Our target was the phosphocarrier protein HPr from Bacillota, a small protein that relays phosphoryl groups during bacterial sugar uptake. The site ran across a face of its sheet and over neighbouring loops onto helical segments. The binder was an antibody Fv.

Target sequence: MITTTVTLIFPEGMHARPASELVKLAGKFNSEIRIGQNGKFANAKSILGLMSLGIAGGTPITIECDGQDETEAMEKVSRFLTETA

Starting design: VH: EVQLQESGPSLVKPSQTLSLTCSVTGDSVTNGYWSWIRKFPGNKLEYMGYINYRGVTAYHPSLKSRISITRDTSKNQYYLQLNSVTTEDTATYYCARLRLGYWGQGTSVTVSS VL: DIVLTQSPATLSVTPGDSVSLSCRASQSVDIDLHWYQQKSHESPRLLIKYTEQLHSGIPSRFSGSGSGTDFTLSINSVETEDFGMYFCQQDFLGRDTFGGGTKLEIK

Predicted structure:
Amino acid sequence: MITTTVTLIFPEGMHARPASELVKLAGKFNSEIRIGQNGKFANAKSILGLMSLGIAGGTPITIECDGQDETEAMEKVSRFLTETA
Amino acid sequence: EVQLQESGPSLVKPSQTLSLTCSVTGDSVTNGYWSWIRKFPGNKLEYMGYINYRGVTAYHPSLKSRISITRDTSKNQYYLQLNSVTTEDTATYYCARLRLGYWGQGTSVTVSS
Amino acid sequence: DIVLTQSPATLSVTPGDSVSLSCRASQSVDIDLHWYQQKSHESPRLLIKYTEQLHSGIPSRFSGSGSGTDFTLSINSVETEDFGMYFCQQDFLGRDTFGGGTKLEIK
Repeated sequence: MITTTVTLIFPEGMHARPASELVKLAGKFNSEIRIGQNGKFANAKSILGLMSLGIAGGTPITIECDGQDETEAMEKVSRFLTETA
Repeated sequence: EVQLQESGPSLVKPSQTLSLTCSVTGDSVTNGYWSWIRKFPGNKLEYMGYINYRGVTAYHPSLKSRISITRDTSKNQYYLQLNSVTTEDTATYYCARLRLGYWGQGTSVTVSS
Repeated sequence: DIVLTQSPATLSVTPGDSVSLSCRASQSVDIDLHWYQQKSHESPRLLIKYTEQLHSGIPSRFSGSGSGTDFTLSINSVETEDFGMYFCQQDFLGRDTFGGGTKLEIK
């Protein structure tokens, strides 16, 4: 498993549009992908899970990637969460 | 390939502490989430808890007062301790890298006087 | 405390039959439902994760479907090695629970 902490780029936080796009991206990987803040984690492949976290834009979030493709998953997910489209 | 193997006593007396070891090969216990699960007579499964890469533990609410999960990173092992056992704790105990689908073989524990 | 209810409790079939096993959650778990097989004297084996994603090395005769509260494991043309217990498990927001299981047995 690999983990990193990044600052969430989306000003609206983990709302429906960013969550929907993250779910699509995360679904391409076999690895377990979770994101969280303050010890609360959600599955990045679950839109309801992601939206329930209430993460505000511009705040630090932790990414956990765990599995055979964890390195590629981390690269793509962290880039999505930290780079403007 | 990750492999897990449980070890410990097969018989424990009521009111004593059950102590089990999970030996891990193929990955480090400091890498991910490491769980304990038990299967009761009658084929019922119960998630007991985990220890994760930061050493943070989480336990099933019904077990909070009696359960402890710890690890020894130098031996690549993690442990279950269940205090004040009763006959209701008779079960097969599994260690697991649960979300990746790796399970130990299971160890049968009977609580009996 | 999400309760998973599996039905039927026991399913008797002949090899070659196709079957469906039901798992119902007491509240939505979105897609966070997983399926395990446990044969006699063996450890549980992960079959399907996230409702429909076949785990590595699992035969394609296994498939999963559903969402929210209603989930199905399907086995197309049951083989003799498929007999045993089947459990659903959810981990929505990190609160793991297991279903009561379905026993698949030879008729």

The prefixes H: and L: mark the antibody's heavy and light chains, and residues without a prefix belong to the target. Numbering runs sequentially along each chain. Every structure and binding effect here was computed, so treat them as plausible guesses rather than measurements. Each candidate was made from, and compared with, the best design so far, which we'll call the working design.

## Candidate 1: L:Leu93Ala

Upon L:Leu93Ala, the complex was predicted to form far less readily. In CDR-L3, the leucine had rested against Ala42 and Gly49. With alanine, no reliable binding arrangement emerged. Small residues like these leave room for a partner's side chain, and a lone methyl group presumably could not fill it.

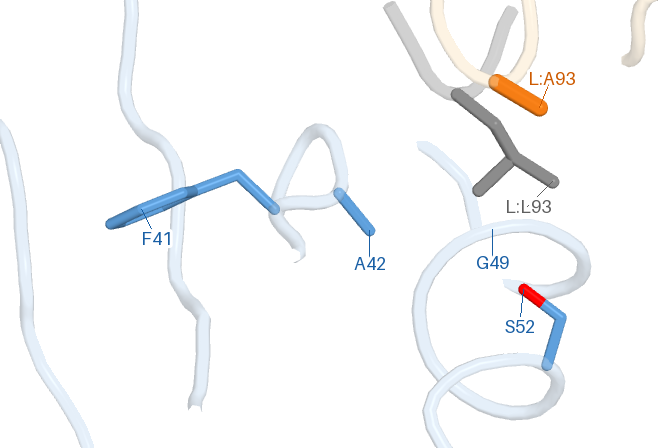
L:Leu93Ala near Phe41, Ala42, Gly49 and Ser52, with the old side chain gray, the new one orange and target residues blue. Here and below, any dashes link polar atoms that lie close in one sampled model; some don't hold up in repeat predictions, and the text doesn't count them.

## Candidate 2: H:Gly32Tyr

The H:Gly32Tyr variant was, by prediction, about as strong a binder as the working design. This CDR-H1 glycine had only grazed Met1 and Asp66, whereas tyrosine lay against both and hydrogen-bonded to the Met1 backbone. But next door, H:Asn31 lost its own hold on Met1, so gains and losses may have cancelled. We kept glycine.

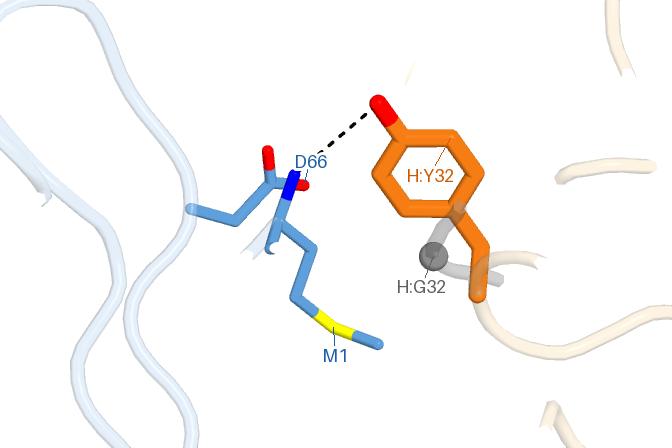
H:Gly32Tyr with Met1 and Asp66.

## Candidate 3: L:Asp30Tyr

The L:Asp30Tyr variant probably bound far less strongly, according to the prediction. From CDR-L1, the aspartate had touched Ser46 and Leu48 and hydrogen-bonded to Ser46 and the backbone of Ile47 and Leu48. That is the start of a helix, where exposed amide groups welcome a negative charge. Tyrosine gave no trustworthy complex, plausibly because a bulky, neutral ring could not play that part.

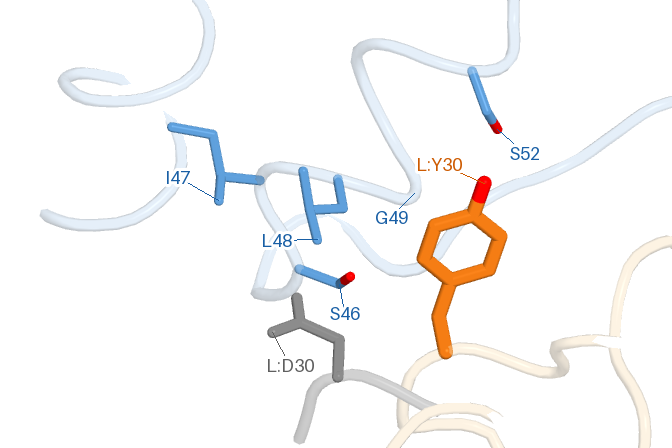
L:Asp30Tyr beside Ser46, Ile47, Leu48, Gly49 and Ser52.

## Candidate 4: L:Leu93Ile

Predicted binding by the L:Leu93Ile variant trailed that of the working design. Isoleucine still met Gly49 but no longer Ala42. It is leucine's size and branches closer to the backbone, which suggested that shape mattered here as well as hydrophobicity.

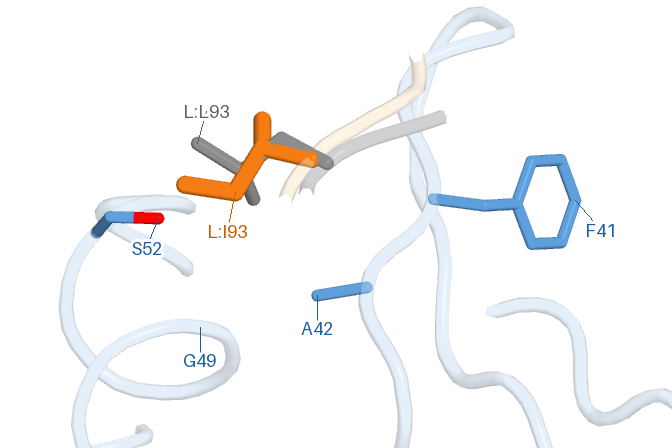
L:Leu93Ile with Phe41, Ala42, Gly49 and Ser52.

## Candidate 5: H:Asn31Pro

The computed effect of H:Asn31Pro on binding was roughly neutral. The CDR-H1 asparagine had leaned on Met1 and hydrogen-bonded to its backbone. Proline merely brushed that residue, and elsewhere L:Tyr50 lost touch with Lys45. Asparagine stayed, though its bond to the target's terminus appeared dispensable.

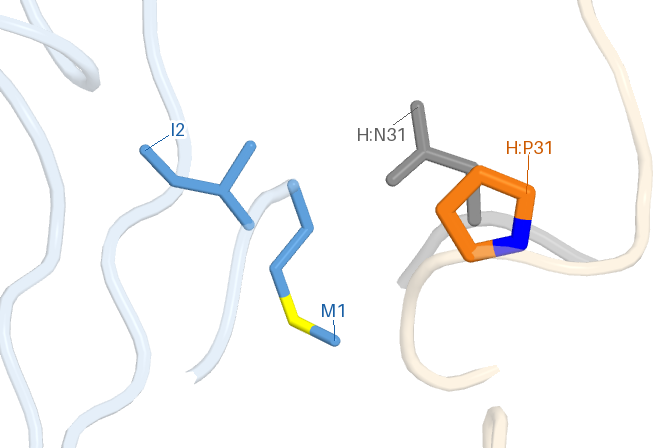
H:Asn31Pro next to Met1 and Ile2.

## Candidate 6: L:Asp30Glu

With L:Asp30Glu, the binder was expected to hold the target far less avidly. Glutamate kept the charge and added just one methylene, yet no dependable placement on the target was found. Charge alone was apparently not enough at the start of this helix.

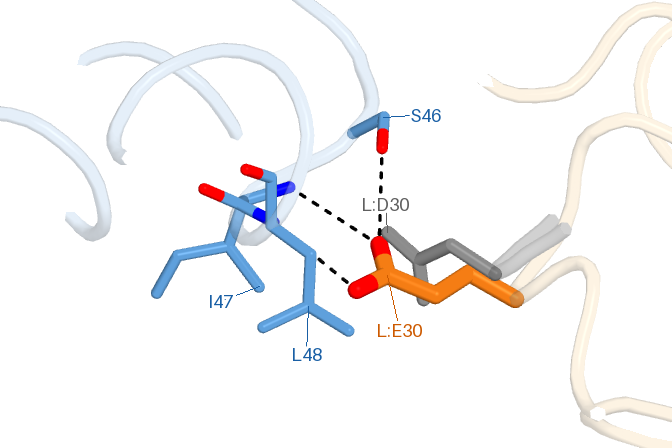
L:Asp30Glu with Ser46, Ile47 and Leu48.

## Candidate 7: L:Phe92Tyr

Upon L:Phe92Tyr, the modelled complex formed about as readily as before. The CDR-L3 phenylalanine had covered Leu48 and Gly49, and tyrosine kept only Gly49. Elsewhere, L:Asp91 formed a salt bridge with Arg34 and L:Gln53 bonded to Lys45 and the Asn30 backbone, while H:Tyr33 slipped off Arg34. Either ring seemed acceptable, and we retained phenylalanine.

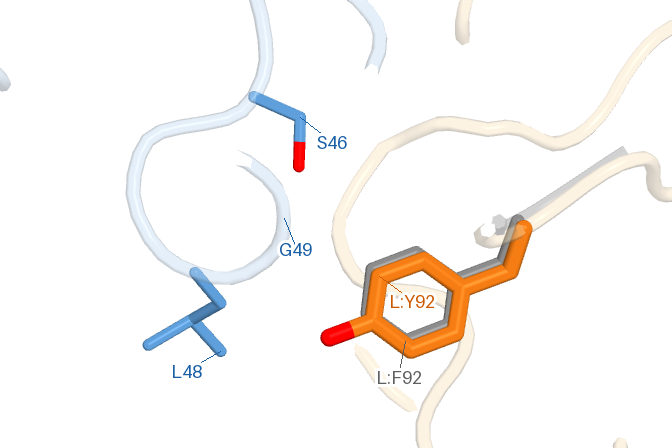
L:Phe92Tyr near Ser46, Leu48 and Gly49.

## Candidate 8: L:Asp30Asn

The L:Asp30Asn variant was predicted to be a weaker binder than the working design. Asparagine preserved the hydrogen bond to Ser46 and the contact with Leu48, but lost the bonds to the helix backbone. Nearby, L:Tyr50 replaced L:Asp32 in bonding to Asn43. Together with the glutamate result, this suggested a need for both aspartate's length and its charge.

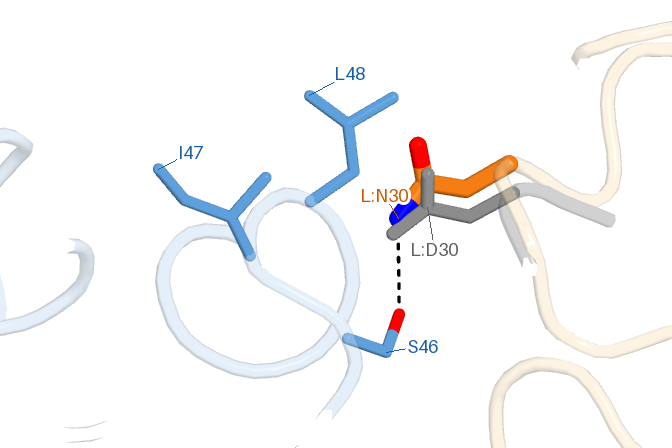
L:Asp30Asn with Ser46, Ile47 and Leu48.

## Candidate 9: L:Leu93Phe

The L:Leu93Phe variant probably bound less strongly, going by the model. The ring kept Gly49 and reached Ser52 but, like isoleucine, gave up Ala42. Smaller, differently branched and larger side chains had now all fallen short, perhaps because leucine best spanned the space between Ala42 and Gly49.

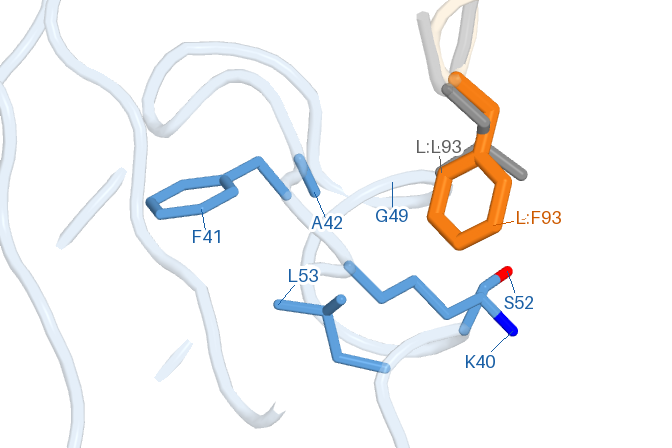
L:Leu93Phe among Lys40, Phe41, Ala42, Gly49, Ser52 and Leu53.

## Candidate 10: L:Arg95Gln

Computed binding by the L:Arg95Gln variant surpassed that of the working design. Neither side chain at this CDR-L3 position made lasting contact with the target. Nearby, L:Leu93 gained Ser52, while L:Lys49 lost its hydrogen bonds to Asn30 and H:Tyr33 its packing on Arg34. The loop may have settled differently, but the contacts did not clearly explain the gain. This became the working design.

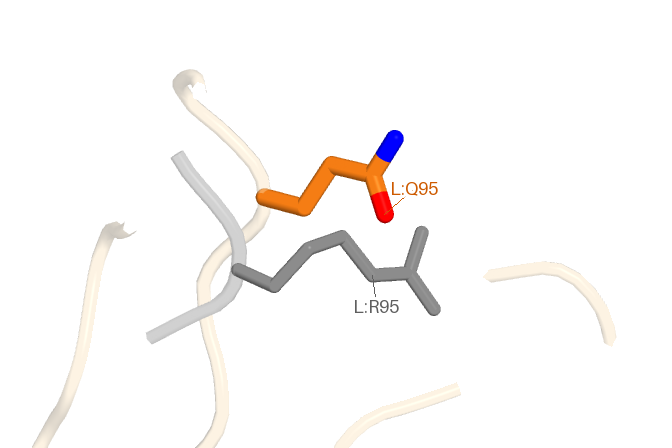
L:Arg95Gln, with no target residue close enough to be drawn.

## Candidate 11: H:Leu100Arg

The predicted effect of H:Leu100Arg on binding was an improvement. In CDR-H3, leucine had pressed a greasy side chain against Asp66. Arginine formed a salt bridge with it instead, which likely suited this acidic spot better. We carried it forward alongside L:Arg95Gln.

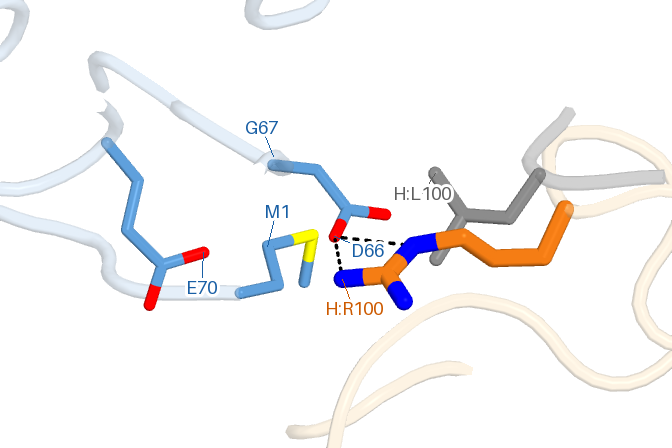
H:Leu100Arg with Met1, Asp66, Gly67 and Glu70.

## Candidate 12: L:Asp30Glu

With L:Asp30Glu, now on the updated working design, the binder was again expected to bind far less avidly. This time glutamate reproduced aspartate's hydrogen bonds and also touched Ile47, and H:Arg100 gained a salt bridge with Glu70. However, L:Leu93 lost Ser52, and L:Gly94 lost a backbone-to-backbone hydrogen bond with Phe41. The longer side chain may have kept its own contacts only by displacing CDR-L3.

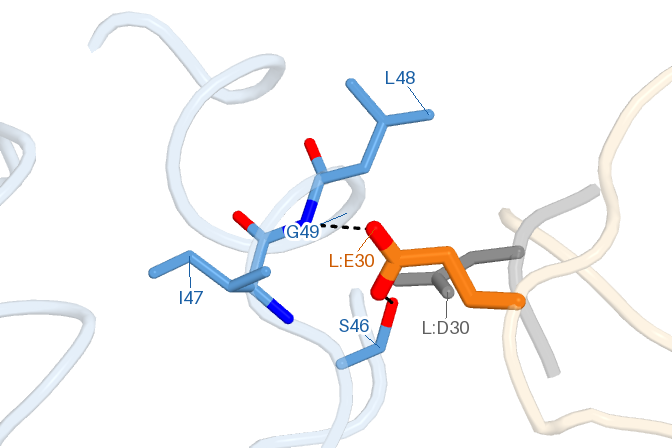
L:Asp30Glu beside Ser46, Ile47, Leu48 and Gly49.

## Candidate 13: L:Gln53Lys

Upon L:Gln53Lys, the complex was predicted to form more readily. The CDR-L2 glutamine had made no stable contact in the working design, whereas lysine hydrogen-bonded to the Asn30 backbone. That bond presumably outweighed having a positive charge near Lys45. The mutation joined the working design.

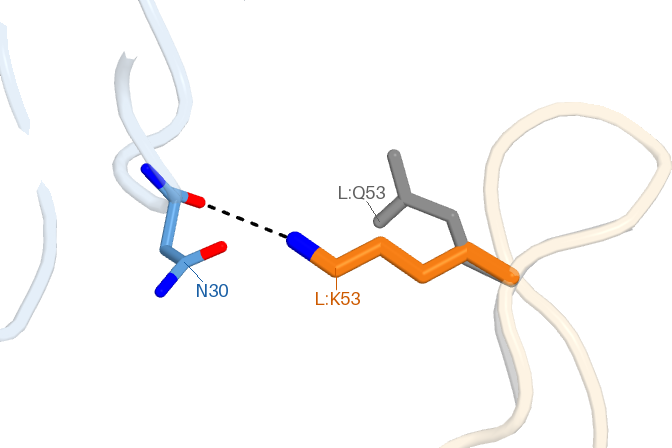
L:Gln53Lys with Asn30.

## Candidate 14: H:Val29Ile

The H:Val29Ile variant was essentially no different from the working design in modelled binding. Neither residue at this CDR-H1 position engaged the target consistently, so an extra methyl group seemingly had little to offer. Valine remained.

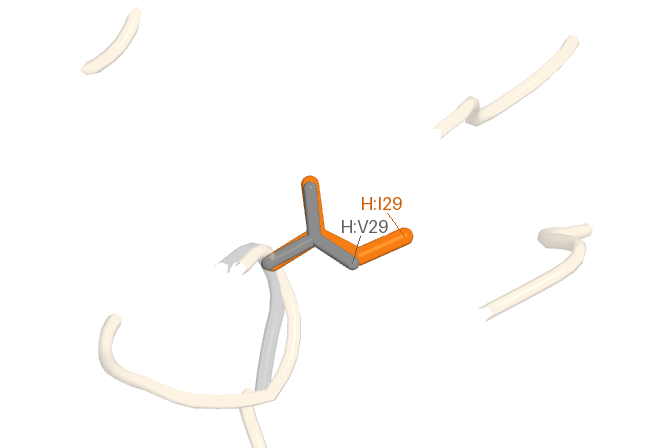
H:Val29Ile, with no target residue near enough to be shown.

## Candidate 15: H:Arg100Ser

The H:Arg100Ser variant probably bound less strongly, by the same calculation. Short, neutral serine gave up the salt bridge with Asp66 and found no steady partner. With the leucine comparison, this pointed to a long, positive side chain as the preferred kind. We kept arginine.

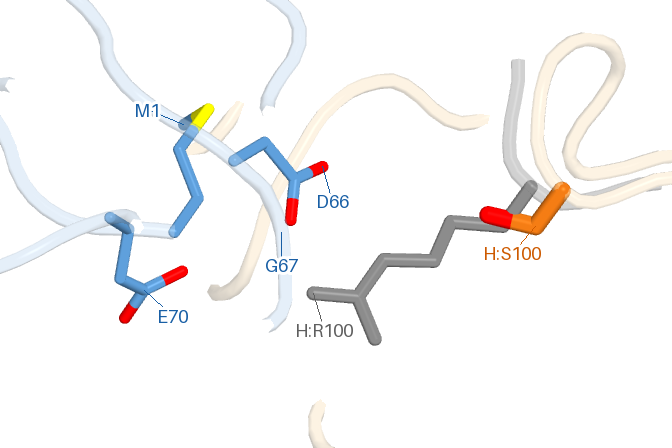
H:Arg100Ser near Met1, Asp66, Gly67 and Glu70.

## Candidate 16: H:Tyr53Met

Predicted binding by the H:Tyr53Met variant fell far behind that of the working design. The CDR-H2 tyrosine had lain across Met1, Thr3 and Glu64, hydrogen-bonding to the last. Methionine retained only Met1, and new contacts elsewhere, including H:Arg54 with Thr3 and L:Asp91 with Arg34, did not compensate. Both the flat ring and its hydroxyl may have mattered, since this mutation removed them together.

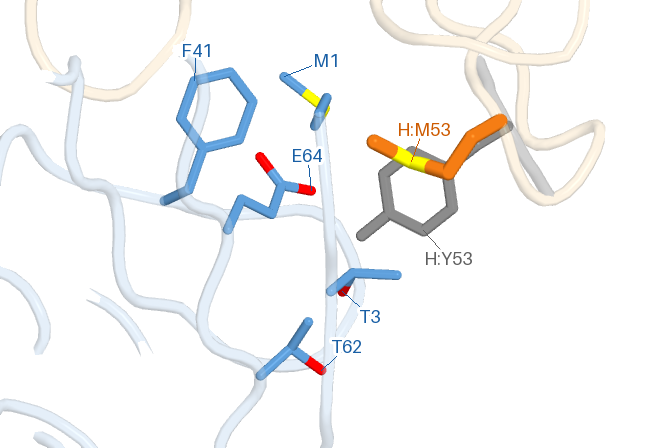
H:Tyr53Met with Met1, Thr3, Phe41, Thr62 and Glu64.

## What this target wanted

The best design was candidate 13, carrying L:Arg95Gln + H:Leu100Arg + L:Gln53Lys. Its predicted binding was far better than that of the starting design, and its interface was modelled with confidence.

Final design: VH: EVQLQESGPSLVKPSQTLSLTCSVTGDSVTNGYWSWIRKFPGNKLEYMGYINYRGVTAYHPSLKSRISITRDTSKNQYYLQLNSVTTEDTATYYCARLRRGYWGQGTSVTVSS VL: DIVLTQSPATLSVTPGDSVSLSCRASQSVDIDLHWYQQKSHESPRLLIKYTEKLHSGIPSRFSGSGSGTDFTLSINSVETEDFGMYFCQQDFLGQDTFGGGTKLEIK

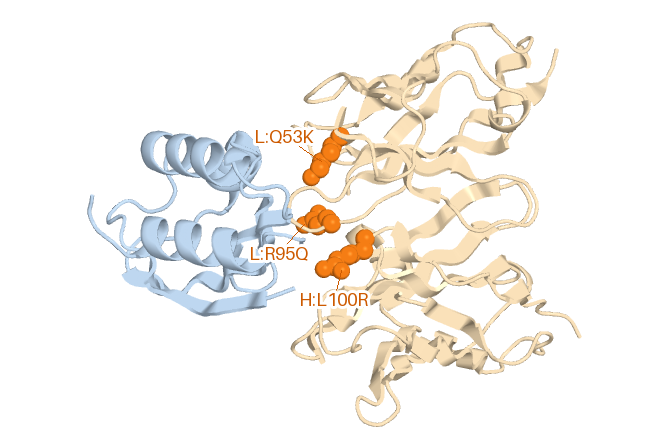
The whole final complex, with the target pale blue, the binder pale orange and side chains that differ from the start as orange spheres.

So what did the predictions favor? Three original residues appeared to carry the interface: short, negative L:Asp30 at the helix beginning after Ser46, hydrophobic L:Leu93 against Ala42 and Gly49, and aromatic, hydrogen-bonding H:Tyr53 over Thr3 and Glu64. Around them, the predictions favored H:Arg100 pairing with Asp66, L:Lys53 reaching the Asn30 backbone and, for less clear reasons, L:Gln95. The mutations tried at H:Val29, H:Asn31, H:Gly32 and L:Phe92 made little difference.

The changes they argued against were lengthening or neutralizing L:Asp30, resizing or rebranching L:Leu93, trading H:Tyr53 for a flexible nonpolar chain, and removing the positive charge of H:Arg100.